# Nanobody design against the ribonuclease P protein component

The target was the ribonuclease P protein component from Mycoplasmatota.

Target sequence: MKKKFRLTERKVFASITKSKKKVFSQKYLIHFQENSLPHIRIAIITNKVNFKSAVVRNKIKRQVRTFFDCIQNKNHSLDLLLIINTAFLTGQYDANKKDFLNLINKVINFNKFKKGN

Starting nanobody, numbered sequentially along the chain: QVQLVESGGGLVQPGGSLRLSCAASRSLSNFYLMGWYRQAPGKERESVASHLVTFSPDYADSVKGRFTISRDNAKNTVYLQMNSLKPEDTAVYYCTTRSFRTGDRSWGQGTQVTVSS

Structure prediction before any mutation:
Amino acid sequence: MKKKFRLTERKVFASITKSKKKVFSQKYLIHFQENSLPHIRIAIITNKVNFKSAVVRNKIKRQVRTFFDCIQNKNHSLDLLLIINTAFLTGQYDANKKDFLNLINKVINFNKFKKGN
Amino acid sequence: QVQLVESGGGLVQPGGSLRLSCAASRSLSNFYLMGWYRQAPGKERESVASHLVTFSPDYADSVKGRFTISRDNAKNTVYLQMNSLKPEDTAVYYCTTRSFRTGDRSWGQGTQVTVSS
Repeated sequence: MKKKFRLTERKVFASITKSKKKVFSQKYLIHFQENSLPHIRIAIITNKVNFKSAVVRNKIKRQVRTFFDCIQNKNHSLDLLLIINTAFLTGQYDANKKDFLNLINKVINFNKFKKGN
Repeated sequence: QVQLVESGGGLVQPGGSLRLSCAASRSLSNFYLMGWYRQAPGKERESVASHLVTFSPDYADSVKGRFTISRDNAKNTVYLQMNSLKPEDTAVYYCTTRSFRTGDRSWGQGTQVTVSS
């Protein structure tokens, strides 16, 4: 995952958590908002209390970054706060990937659905 | 459903200190966001302090350096330490959380803080 797609700005995190725009599954929660960039940015959140091992947290982040690289079109002006739930740990790699990409599609289509007015 | 119960409010002189507590009915590991809002008479509810897990807390400019959010996971309790209180800090203070699973926001019933001579 290229550095330009990483969301690191603290003020943006505060702004996203005020947003009502969200999608979720048993494995993931995505809060999102529009940005002023020509591409998606994503922050991947693993909680130390829910994921006690640093090795496990790093493995989750690496897998999710691989899933992000599988997004066909990243040219959407969206900031994503992705929160990983413990159900991720019981999932197989391909199931976790499919679930991730399905939620990304819901986020992308959320803006297109608004446009259809 | 999560229940949040605030306590520790009251009447205090300018320059004084108070510590607010927010007892949660569930483990704090269920929340990716914990925070404090306040609402003064005739004003909109505003964010005072917020803590997105894995990051440093974020504060409203008007309270930076005076207020500190913290938590005790063993007691399922979130705190707001309020120092150098001013009459402008007079408000009802609300505890808030967002859940990992759904992103749903929960609110406490509020506790009154009055800063007056």

All structures and binding effects described here were computed predictions, not measurements.

## The CDR1 tyrosine and polar contacts of CDR2 and CDR3

With Y32S applied, predicted binding fell far below that of the starting design. In CDR1, Y32 had rested against target L29, H31 and I83 and formed a hydrogen bond to H31, whereas the mutant could not be placed reliably on the target. Serine kept a hydroxyl but probably lacked the reach and ring surface to serve this largely nonpolar patch.

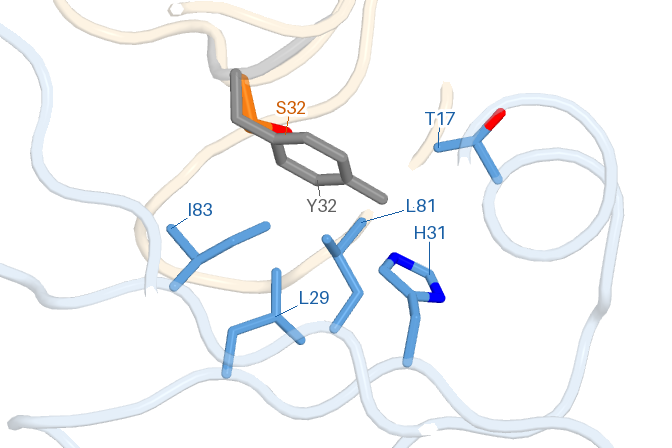
Y32S laid onto the earlier design's pose, with the old side chain gray, the new one orange, and target T17, L29, H31, L81 and I83 blue. The close-ups each come from a single predicted structure, whose polar contacts are dashed; the text follows the consensus of the predictions, so the two can differ.

For D104Q, the predicted outcome was a loss of affinity. D104 in CDR3 had formed a salt bridge with target K22, and the neutral glutamine found no lasting contact. The lost charge pair may have contributed in this setting, and new packing between binder L52 and target T17 did not rescue the mutant.

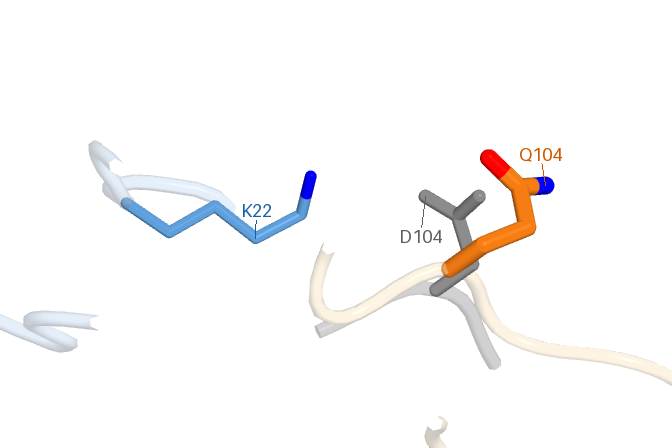
D104Q beside target K22.

Carrying T54K, S56D and S99A, the binder was predicted to bind worse than the starting design. In CDR2, T54 had lain against target N47 and S56 had made a backbone hydrogen bond to target R10, while S99 in CDR3 only grazed target L29. The mutant's position was uncertain. An added lysine may have suited this basic region poorly, but its effect was not isolated.

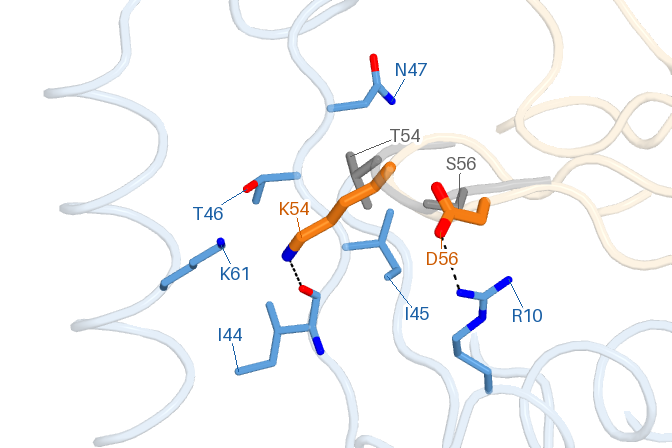
T54K and S56D with target R10, I45, T46, N47 and K61.

After S99N, the binder was expected to hold the target about as tightly as the starting design did. Asparagine, like serine, only brushed target L29, so its amide apparently added nothing. The starting sequence remained the best design so far.

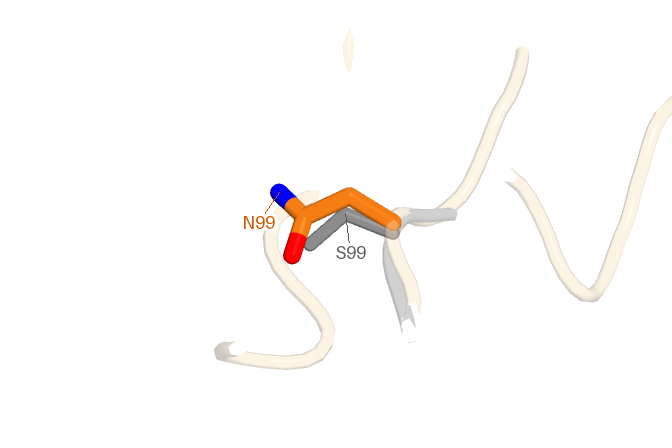
S99N, with no target residue near enough to be drawn.

## CDR3 along the target's strands

With F100M applied, predicted binding was greatly enhanced, and the mutant became the best design so far. Methionine kept the phenylalanine's packing against target N47 and I83 and its backbone hydrogen bond to target N85. Elsewhere, binder S56 gained a hydrogen bond to target R10, and binder Y32 stopped packing against target H31. These small shifts did not explain so large a gain, though a flexible, unbranched side chain may have fitted the site better than a rigid ring.

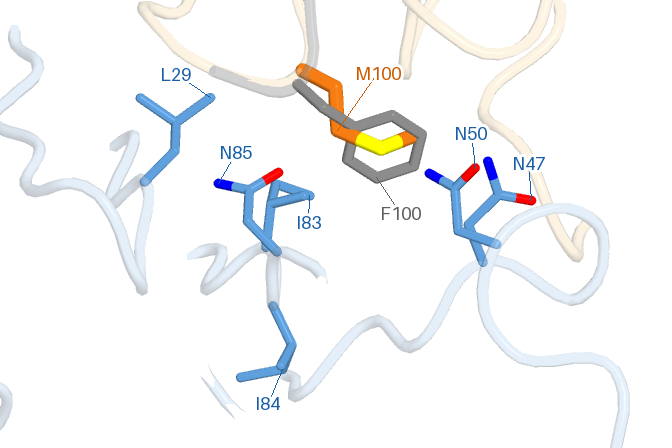
F100M among target L29, N47, N50, I83 and N85.

For D58I, S99I and R101L together, the prediction was a loss of affinity relative to the F100M design. Binder D58 had only skimmed target A14, and isoleucine there packed against target R10. Binder positions 99 and 101 stayed at the margin, near target L29 and F24 respectively. Hydrogen bonds were lost between binder S56 and target R10 and between binder M100 and target N85, which may have outweighed the added nonpolar contact.

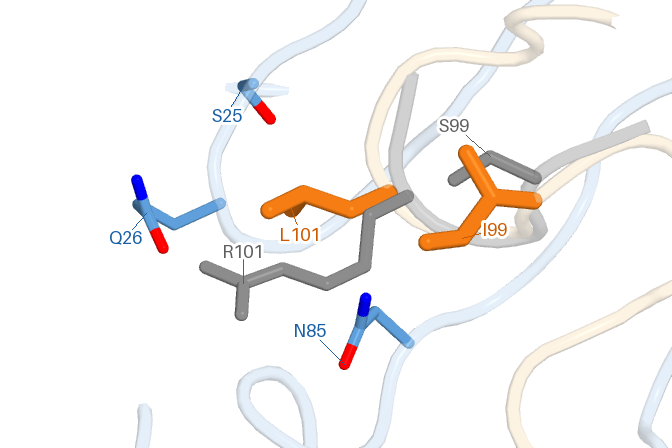
R101L and S99I near target S25, Q26 and N85.

Carrying G103R, the binder was computed to bind far worse than the best design so far. The glycine had made only glancing contact with target K22 and L29, and the mutant yielded no dependable binding arrangement. Arginine may have been too bulky for the space, or CDR3 may have needed a backbone shape that glycine adopts most easily.

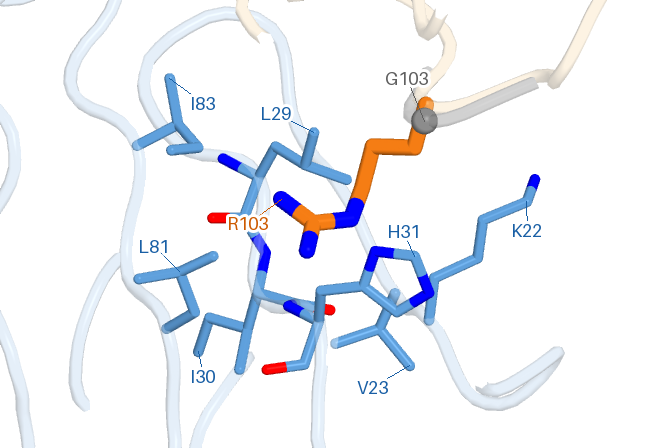
G103R laid onto the earlier design's pose, with target K22, L29, H31, L81 and I83.

## CDR1 at the target's V49 loop

After S29L, the binder was predicted to hold the target far more loosely than the best design so far did. Binder S29 had sat against target V49, and the mutant could not be positioned with confidence. Although leucine is chemically a good partner for valine, this edge of the interface may have had room only for a small residue.

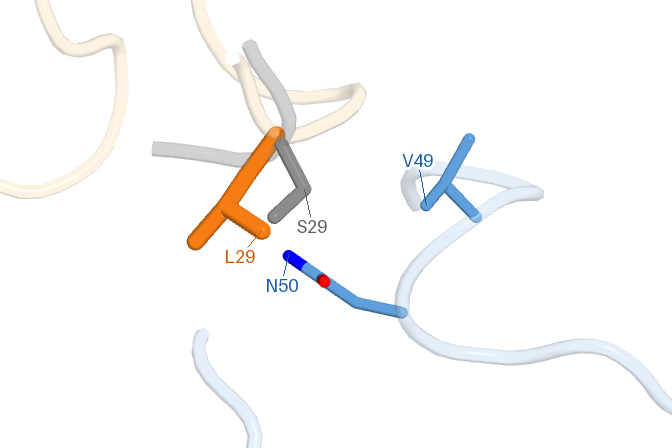
S29L laid onto the earlier design's pose, beside target V49 and N50.

## CDR2 at the target's helix, with substitutions in CDR3

With F55L, S99G and D104P applied, predicted binding was sharply reduced. Binder F55 had packed against target R10, F13 and I45, binder S99 had been peripheral, and binder D104 had paired with target K22. No trustworthy complex emerged to show what changed. The smaller leucine, the lost charge, or a CDR3 backbone reshaped by glycine and proline could each have contributed.

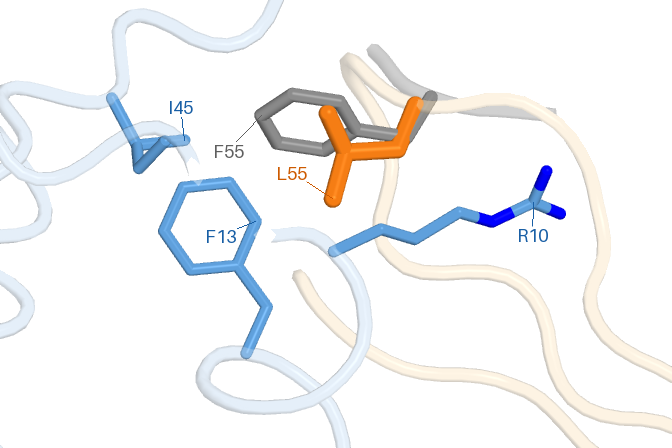
F55L with target R10, F13 and I45.

For L52I, the predicted outcome was a gain of affinity, and the substitution was carried forward alongside F100M. Leucine had packed against target F13, while isoleucine reached both F13 and T17, a turn apart on the target's helix. Branching closer to the backbone probably matched that surface better, and the gain came despite the loss of the hydrogen bond from binder S56 to target R10.

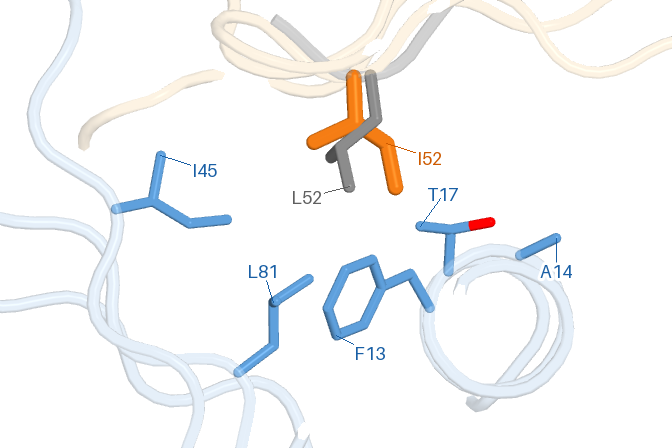
L52I with target F13, A14, T17, I45 and L81.

Carrying I52V, S99Y and G103Y, the binder was expected to bind far worse than the best design so far. Its placement was too uncertain to assign contacts. Valine shortened the side chain that had spanned target F13 and T17, and the tyrosines added bulk at positions that had only brushed the target. The result fitted a need for glycine at binder position 103, as G103R had suggested, without singling it out.

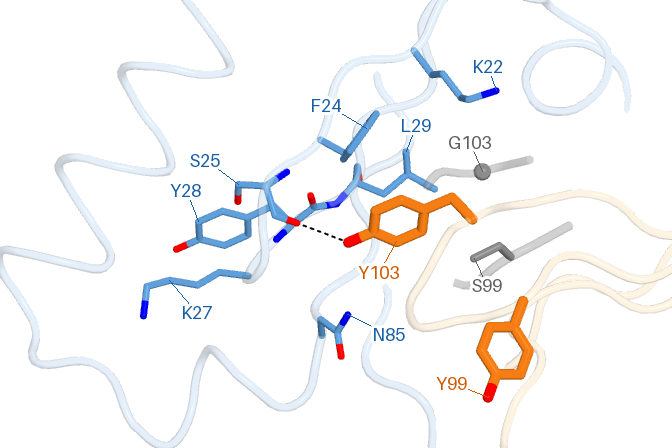
G103Y and S99Y near target K22, F24, Y28, L29 and N85.

After T54D, F55K and P57D, the binder was predicted to hold the target more tightly than the best design so far did, and all three substitutions were kept. Binder T54 had by then only skirted target residues 45 to 48, whereas D54 formed hydrogen bonds to the backbone of target T46 and N47. Binder K55 retained packing against target F13 but gave up the ring's contacts with target R10 and I45.

Where proline had made no lasting contact, binder D57 formed a backbone hydrogen bond to target R10, and the unchanged binder D58 gained a salt bridge to the same arginine. A more acidic CDR2 plausibly complemented this basic surface, although no single substitution could be credited.

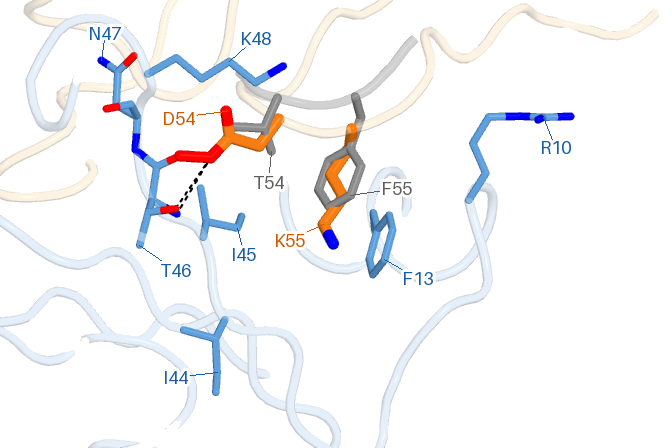
T54D and F55K with target R10, F13, I45, T46, N47 and K48.

## CDR3 near target K22 and the margins of the interface

With R98D, S99G and T102R applied, modelled binding was reduced. Binder R98 had formed hydrogen bonds to the backbone of target T17 and S19 and leaned on target H31. Aspartate there instead paired with target K22, which lost its salt bridge to binder D104. Binder R102 still lay against target F24 but lacked the threonine's backbone hydrogen bond to target K22, and binder position 99 stayed peripheral.

The changes spread across the interface. Binder Y32 lost packing against target T17, binder M100 shifted from target N47 to L29, and binder S29 gained backbone hydrogen bonds to target N47 and N50. Losing the long hydrogen bond donor at position 98 was a plausible cause of the decline, though it was not tested alone.

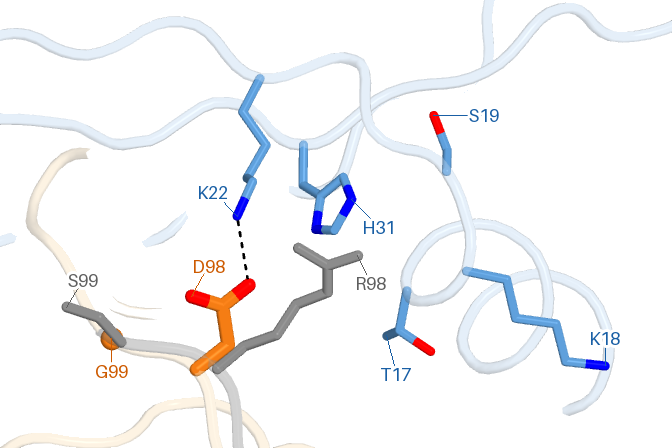
R98D and S99G with target T17, K18, S19, K22 and H31.

For M34V, the predicted outcome was essentially no change in affinity, and it was not kept. Neither side chain at this CDR1 position engaged the target consistently, which probably explained the tolerance. New packing between binder D54 and target K48 brought no evident benefit.

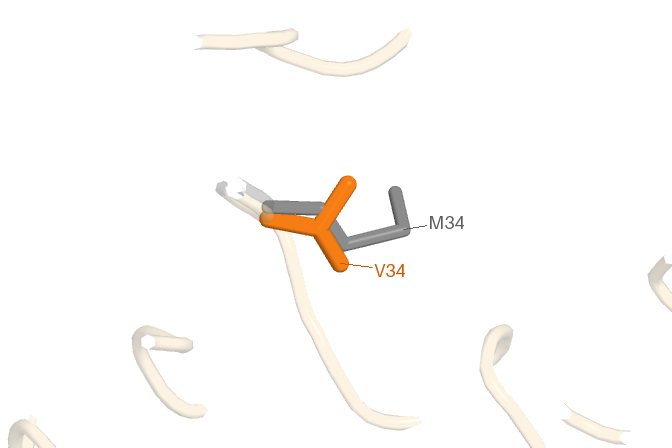
M34V, with no target residue close enough to be shown.

Carrying S99W, the binder was computed to bind much like the best design so far, which stayed in place. Even tryptophan only grazed target L29, suggesting, together with S99N, that this side chain pointed largely away from the interface. Binder D54 exchanged its hydrogen bond to the backbone of target N47 for a salt bridge with target K61.

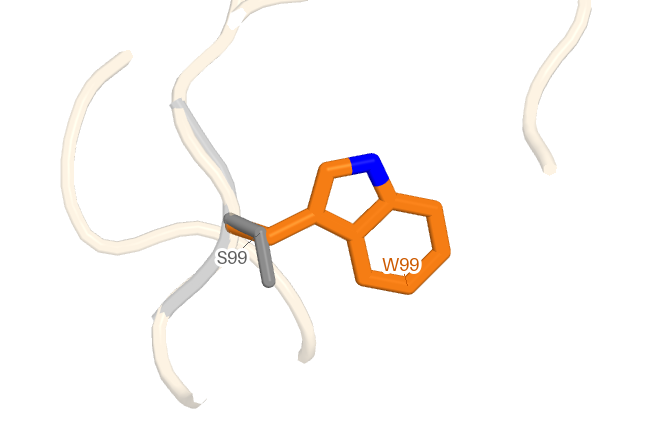
S99W, with no target residue within drawing distance.

## The acidic contacts and the CDR1 tyrosine

After D58G, S99G and G103D, the binder was expected to hold the target far more loosely than the best design so far did. Binder D58 had packed against target R10, K11 and A14 and formed salt bridges with the two basic residues, while binder positions 99 and 103 had made only light contact. The mutant had no reliable placement. Removing the carboxylate at 58 and replacing the glycine at 103 were both credible causes.

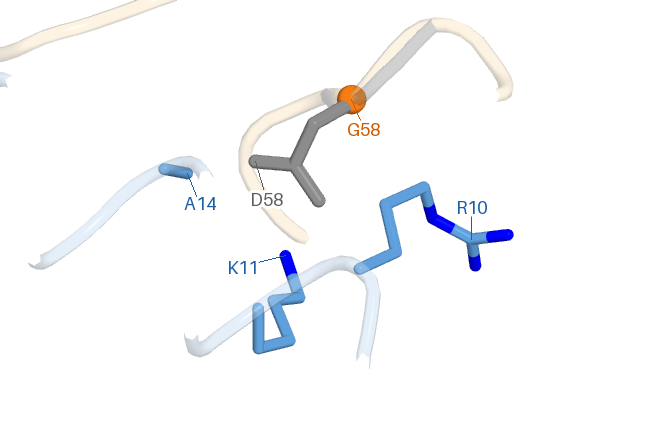
D58G laid onto the earlier design's pose, with target R10, K11 and A14.

With Y32V applied, predicted binding was greatly reduced. The tyrosine had covered target T17, L29 and I83 and formed a hydrogen bond to target H31, but valine reached only I83. Binder D54 also lost its hydrogen bond to the backbone of target T46, and binder D58 its salt bridge to target R10. Taken with Y32S, this suggested that neither a small polar nor a small nonpolar side chain could stand in for the tyrosine.

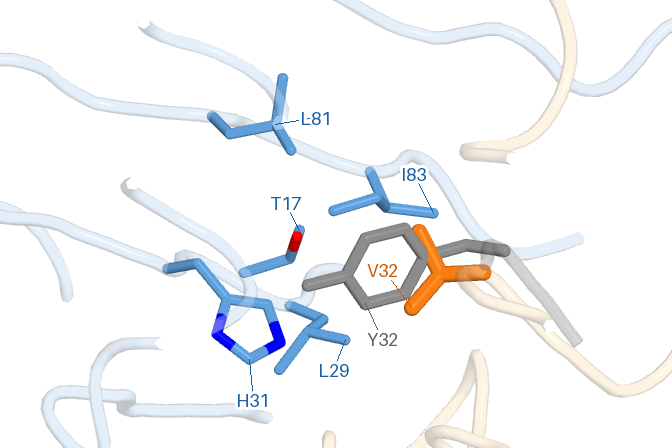
Y32V among target T17, L29, H31, L81 and I83.

For D104L, the prediction was little change in affinity, and the substitution was not adopted. Leucine only brushed target K22, which lost its salt bridge and its backbone hydrogen bond with binder T102 and came close to the like charge of binder R98. Binder D54 lost its bond to the backbone of target N47, while binder S29 gained a backbone hydrogen bond to target N50. The salt bridge therefore appeared dispensable in this design. The contacts did not explain why leucine was tolerated when glutamine, in the starting design, had not been.

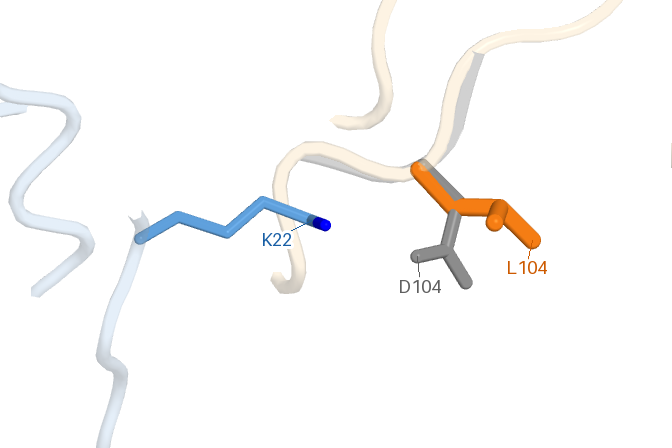
D104L beside target K22.

## The whole interface

The best design overall carried L52I, T54D, F55K, P57D and F100M. It was predicted to bind far better than the starting nanobody, and its interface was modelled with confidence.

Final sequence: QVQLVESGGGLVQPGGSLRLSCAASRSLSNFYLMGWYRQAPGKERESVASHIVDKSDDYADSVKGRFTISRDNAKNTVYLQMNSLKPEDTAVYYCTTRSMRTGDRSWGQGTQVTVSS

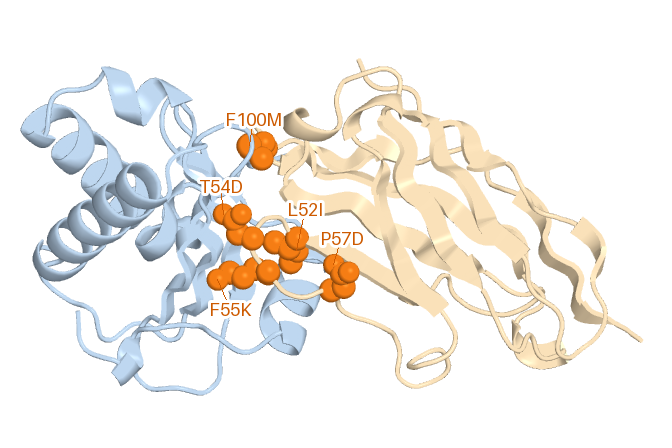
The whole final complex, with the target pale blue, the binder pale orange, and the side chains that differ from the start as orange spheres.

## What the predictions favored

Over the target's strands, the predictions favored tyrosine at binder position 32, covering target L29 and I83 and bonding to H31. Methionine at binder position 100, against target N47 and I83, gave the largest predicted gain. Against F13 and T17 of the target's helix, isoleucine was preferred to leucine at binder position 52.

Around target R10, K11 and the T46–N47 backbone, they favored an acidic CDR2, with D54, D57 and D58 supplying hydrogen bonds and salt bridges. The evidence for binder D54, K55 and D57 applied only to the set, within which an aromatic ring at 55 was unnecessary. In CDR3, R98 and R105 bonded to the target's backbone and T102 lay against target F24, though none was varied alone. Binder D104 paired with target K22, with mixed evidence for its importance.

The predictions argued against shrinking binder Y32, putting a bulky residue at binder S29, or replacing binder G103, since every mutant that did so fared far worse. Single substitutions at binder positions 34 and 99 were tolerated but offered no predicted gain.